The binder covers a patch of a DUF5640 domain-containing protein from Paenibacillaceae, made of several strands and the neighboring helical and loop segments. The binder is a nanobody of 113 residues, numbered sequentially rather than by an antibody scheme. All structures and binding effects below come from a model, and experiments might disagree.

Target: MSKLRALFMFIGILFAISGCTQKNEDLIIGNWVGDQASQKFGVIEELSQYNYLEITNTEVIIKNFVYLMQDNKMVMEFSDGEKQMKYELINKNHITINNKRYTIDLKKNEMTIKNENVELHYKKEGK

Starting nanobody: EVQLVESGGGVVQPGGSLRLSCVASRILIEFIWMAWYRQTPGNQRDWLATINPNGEANYADSVKGRFTVSRDNAKNTVYLQMNSLRPEDTALYYCRDMNRGYWGQGTLVTVSS

Mutations are always in the binder, and each mutant is made from, and compared with, the best design so far.

## Positions 27 and 31

What do I27V and F31H do together? In CDR1, I27 rests on target L68, and F31 on target Y67 and M74.

Predicted binding is much weaker, and the model finds no reliable pose. Shrinking one side chain and making the other polar probably erodes hydrophobic contact, though their shares cannot be separated.

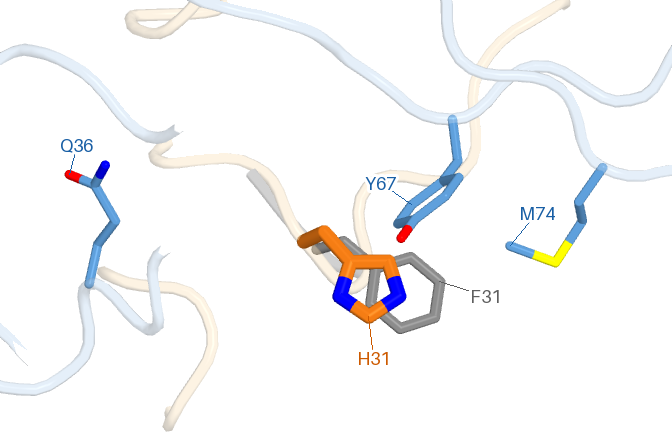
F31H near target Q36, Y67 and M74, with the old side chain gray, the new orange and target residues blue. The close-ups each come from a single predicted structure, whose polar contacts are dashed; the text counts only contacts that most of the models share.

## Positions 98 and 100

How do M98F and R100T fare? In CDR3, M98 touches target F41, while R100 lies against target V66 and S79 and forms a salt bridge with E77.

The pair is computed to be unfavorable, leaving the pose uncertain. Threonine may be too short to cover arginine's patch, or the rigid phenylalanine may fit poorly.

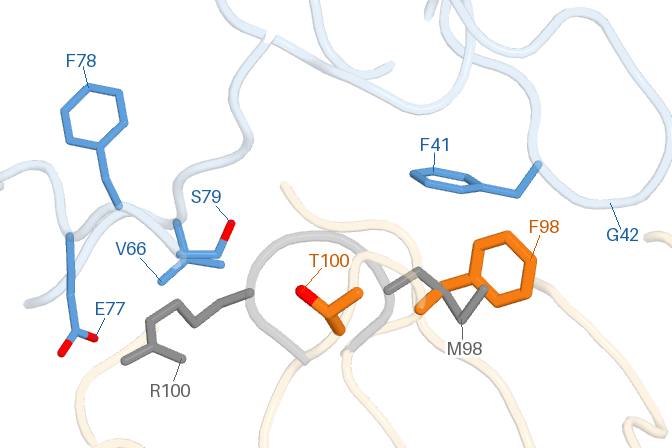
R100T and M98F, laid onto the earlier pose, near target F41, V66, E77 and S79.

## Position 32

What follows from I32H? This CDR1 isoleucine sits against target V66.

Predicted binding is weaker. With no dependable pose, one can only suppose that histidine's ring suits this spot less well.

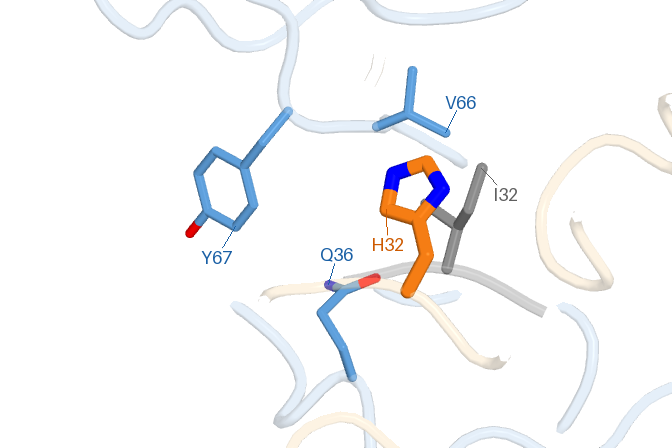
I32H beside target Q36, V66 and Y67.

## Positions 97 and 99

What about D97E with N99S in CDR3? D97 grazes target V66, and N99 lightly brushes several target residues, including Q39, N51 and N64.

The mutations are predicted to destabilize the complex, and no clear pose emerges. Such faint original contacts do not explain the loss.

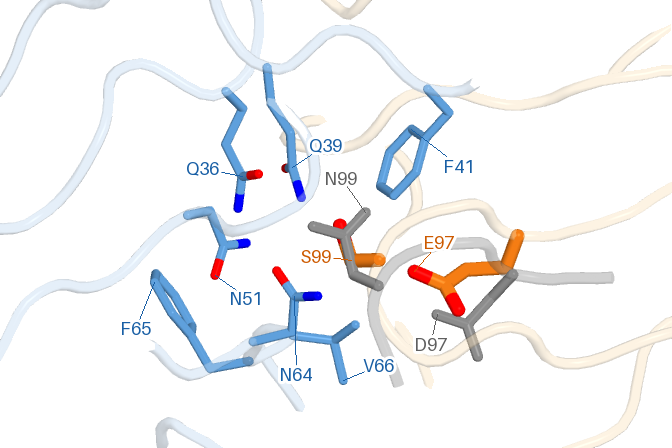
N99S and D97E near target Q39, N51, N64 and V66.

## Position 100

How does R100N alone affect binding? It replaces the arginine that spans target V66, E77 and S79.

The change is computed to be strongly unfavorable, with no trustworthy pose. Short, polar asparagine probably offers neither arginine's salt bridge nor enough nonpolar surface in its place.

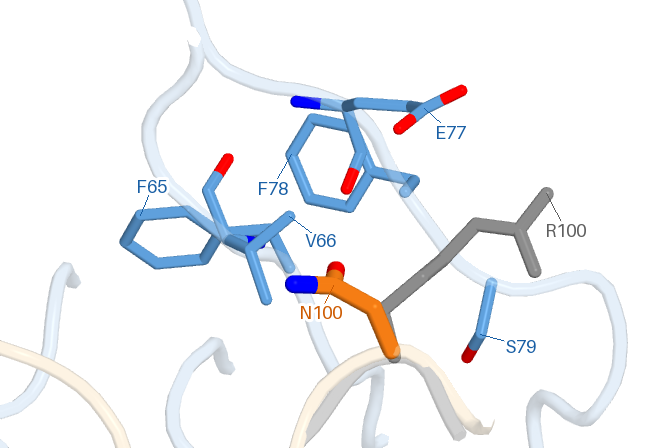
R100N, laid onto the earlier pose, near target V66, E77 and S79.

## Positions 31 and 99

What is the effect of F31L plus N99Q? F31 meets target Y67 and M74, while N99 only skims the target.

Predicted binding is far weaker, and the binder's placement is unresolved. Both mutants lacking F31 lose heavily, hinting that its aromatic ring matters, but each carries a second mutation.

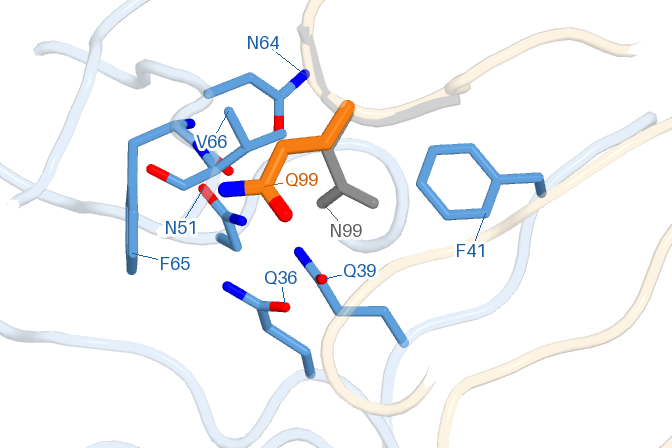
N99Q, laid onto the earlier pose, near target Q39, N51 and N64.

## Positions 26 and 32

Where do R26I and I32L lead? In CDR1, R26 shares a backbone hydrogen bond with target M69, and I32 contacts target V66.

This combination is computed to be unfavorable and yields no convincing pose. The contacts give no clear reason, since isoleucine could keep the backbone bond and leucine remains hydrophobic.

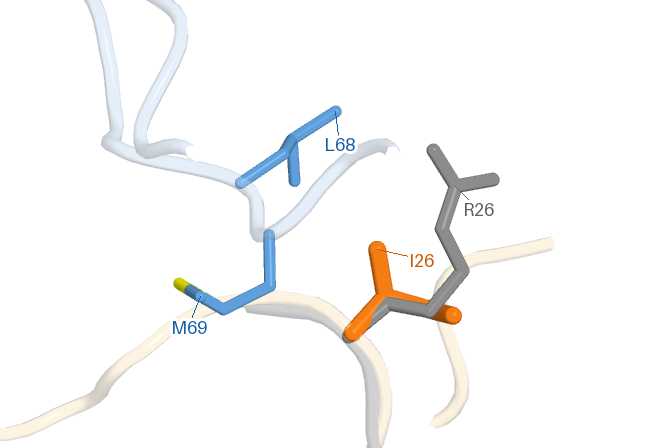
R26I, laid onto the earlier pose, beside target L68 and M69.

## Positions 32 and 54

What happens when I32H accompanies N54L? I32 leans on target V66, and N54 in CDR2 just reaches target A37.

Predicted binding is weaker, again without a settled pose. The result resembles I32H alone, so histidine could account for it, with no evident rescue by leucine.

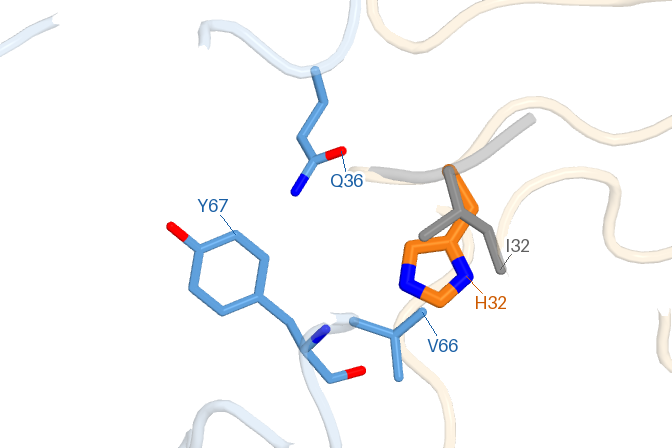
I32H near target Q36, V66 and Y67.

## Position 33

What does W33D do? This CDR1 tryptophan lies against target Q39, K40 and F41 and hydrogen-bonds to the backbone of Q36 and Q39.

It is predicted to destabilize the complex severely, and the model cannot place the binder reliably. A small, charged aspartate presumably cannot replace the broad ring against the target loop.

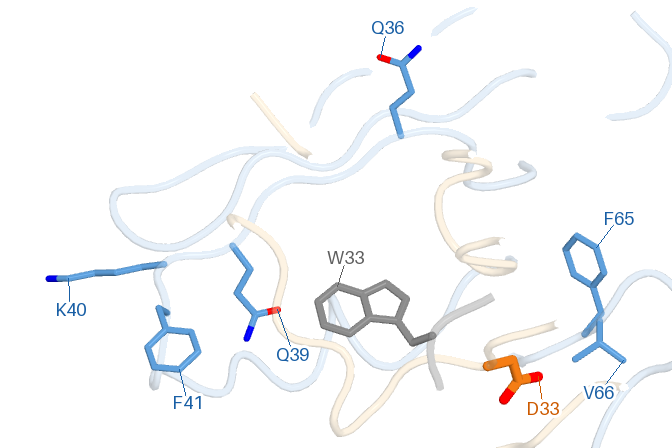
W33D near target Q36, Q39, K40 and F41.

## Position 28

How does L28I compare? L28 in CDR1 makes a backbone hydrogen bond with target Y67 and touches M69 and M74.

Predicted binding is stronger, making this the best design so far. I28 keeps those contacts and also packs against Y67, while binder R26 gains a hydrogen bond to the backbone of target M69. Isoleucine branches close to the backbone and favors extended conformations, which may support this strand-like pairing.

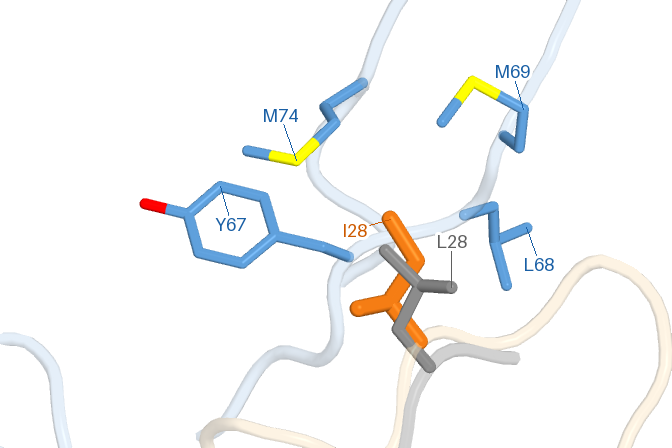
L28I beside target Y67, L68, M69 and M74.

## Position 101

What comes of G101Q in the L28I design? This CDR3 glycine has no consistent contact with the target.

Predicted binding is essentially unchanged, and the mutation is not kept. Glutamine makes no lasting contact either, which probably explains the tolerance, although binder N99 now packs against target N64.

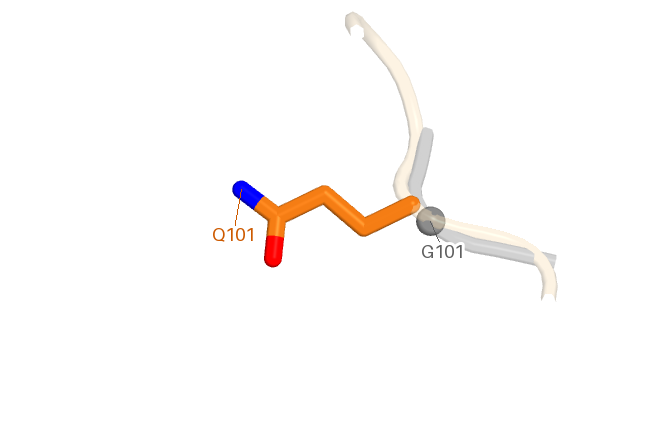
G101Q, with no target residue close enough to draw.

## Positions 28 and 99

How do I28F and N99E play out? I28 pairs with the backbone of target Y67 and touches Y67, M69 and M74. In the best design so far, N99 hydrogen-bonds to target Q39.

The pair is computed to be highly unfavorable, with no credible pose. Phenylalanine may crowd the strand, or glutamate may bring an unpaired charge into the interface.

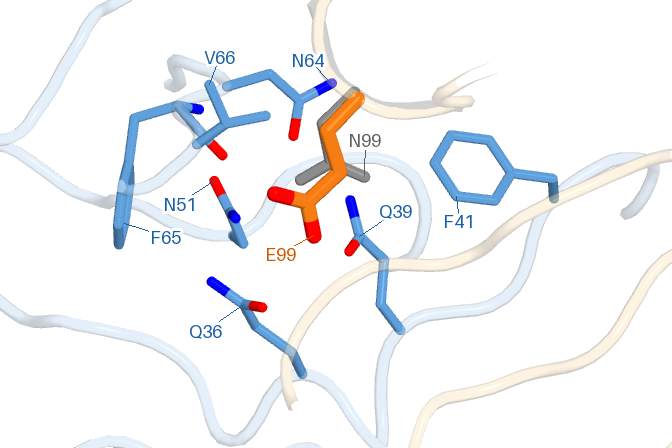
N99E, laid onto the earlier pose, near target Q39, N51 and N64.

## Positions 32 and 100

What results from I32E with R100L? I32 contacts target V66, and R100 lies on target V66, E77 and S79, with a salt bridge to E77.

Predicted binding is much stronger, and both mutations join L28I in the best design so far. E32 still touches V66 and adds a hydrogen bond to the backbone of target Y67. L100 gives up the salt bridge but covers target N64, F65, V66, E77, F78 and S79, and binder I28 gains contact with target L68. Leucine may supply nonpolar coverage that threonine and asparagine could not, though this mutant cannot divide the credit between its mutations.

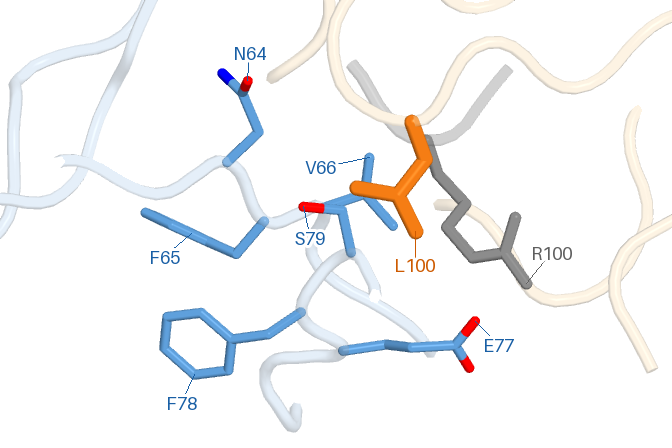
R100L near target N64, F65, V66, E77, F78 and S79.

## Position 27

What does I27R bring? I27 now sits against target V66 and L68.

The mutation is predicted to destabilize the complex greatly, and no firm pose is found. A long, charged side chain is probably a poor match for these two hydrophobic residues.

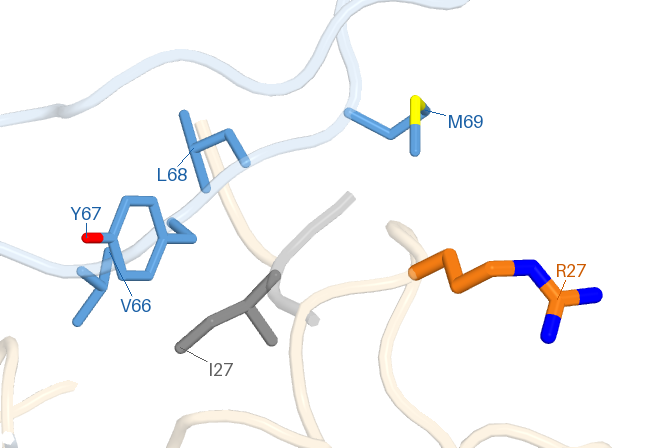
I27R, laid onto the earlier pose, near target V66 and L68.

## Positions 33 and 98

What is the outcome of W33S with M98Y? W33 hydrogen-bonds to the backbone of target Q36 and lies on Q39 and F41, and M98 also touches F41.

Predicted binding is far weaker. S33 hydrogen-bonds to Q36 and Y98 merely grazes target Q36, S48 and Q49, so neither covers F41. Binder E32 and N99 lose their bonds to target Y67 and Q39, while N99 gains one to Q36 and binder N54 meets target A37. The new contacts apparently cannot make up for the lost packing, consistent with W33D.

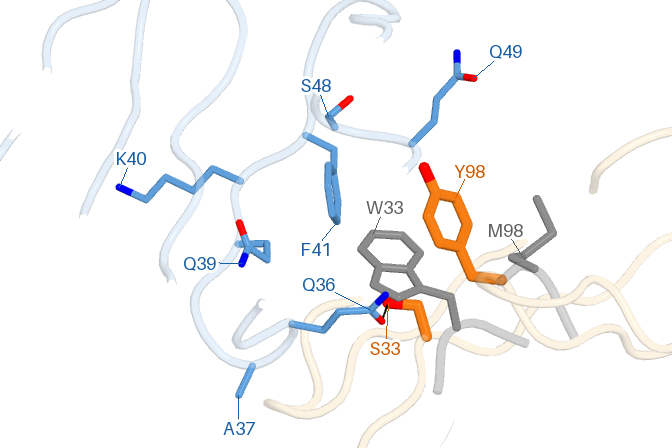
W33S and M98Y near target Q36, Q39, F41, S48 and Q49.

## Position 32 again

How does E32D behave? E32 contacts target V66 and hydrogen-bonds to the backbone of Y67.

The change is computed to be about neutral, and E32 stays. The shorter aspartate loses that bond and hardly reaches V66, while binder N99 gains a hydrogen bond to target N51. Either glutamate's contacts contribute little or the new bond compensates.

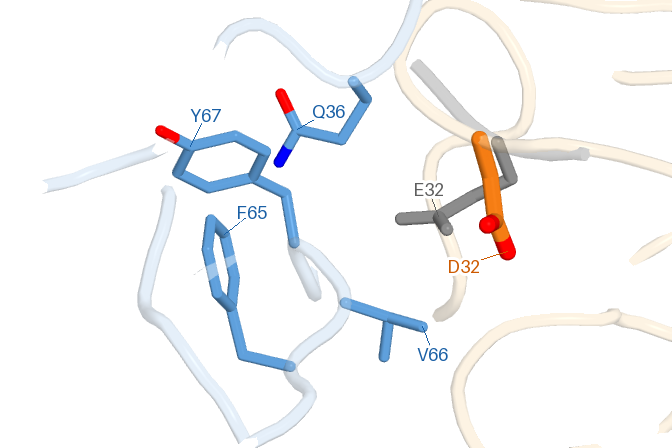
E32D near target Q36, F65, V66 and Y67.

## Position 100 again

What happens with L100R? It restores arginine where leucine covers target N64 to V66 and E77 to S79.

The reversal is computed to be strongly unfavorable. Arginine holds no stable contact with the target, so its earlier salt bridge does not return. This isolates leucine as important when E32 is present, probably through its packing, but does not show whether E32 improves on isoleucine.

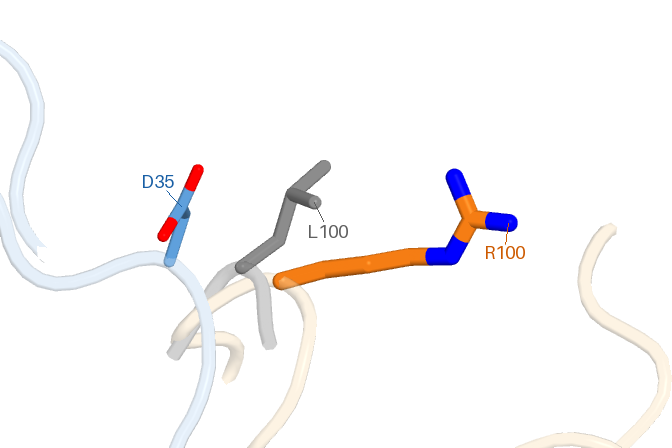
L100R, with the old binder laid onto the new pose, near target D35.

## What the predictions favor

The overall best design carries L28I, I32E and R100L. Its predicted binding is much stronger than the starting nanobody's, and its interface is modelled with confidence.

Final nanobody: EVQLVESGGGVVQPGGSLRLSCVASRIIIEFEWMAWYRQTPGNQRDWLATINPNGEANYADSVKGRFTVSRDNAKNTVYLQMNSLRPEDTALYYCRDMNLGYWGQGTLVTVSS

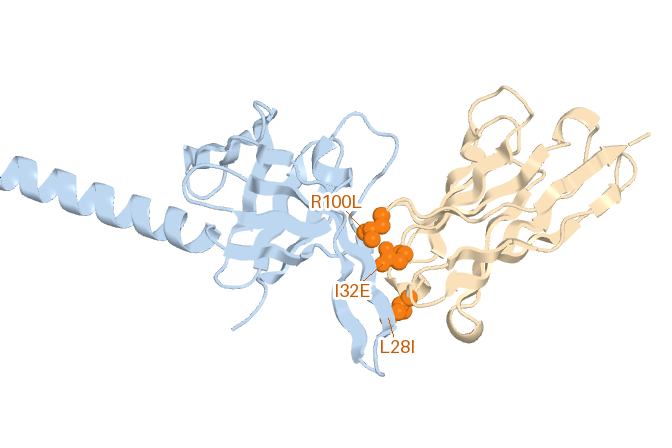
The final complex, with the target pale blue, the binder pale orange and side chains that differ from the start as orange spheres.

The predictions favor a CDR1 that pairs its backbone with target Y67 and M69 through binder positions 28 and 26, surrounded by hydrophobic side chains. That means isoleucine at 27 against target V66 and L68, and isoleucine at 28 against target Y67 to M69 and M74. F31 is worth keeping, although it was never changed alone. Position 32 accepts either acidic residue in the final design.

On target F41, the predictions favor keeping binder W33, probably with M98 beside it. Across the target strands around V66 and F78, they favor leucine at binder position 100. Binder N99 supplies hydrogen bonds to target Q39 and N64, and every mutant replacing it has weaker predicted binding, always with a second mutation present. Position 101 tolerates glutamine without benefit.

The substitutions to avoid are arginine at 27, histidine at 32, small polar residues at 33 or 100, and arginine at 100 alongside E32.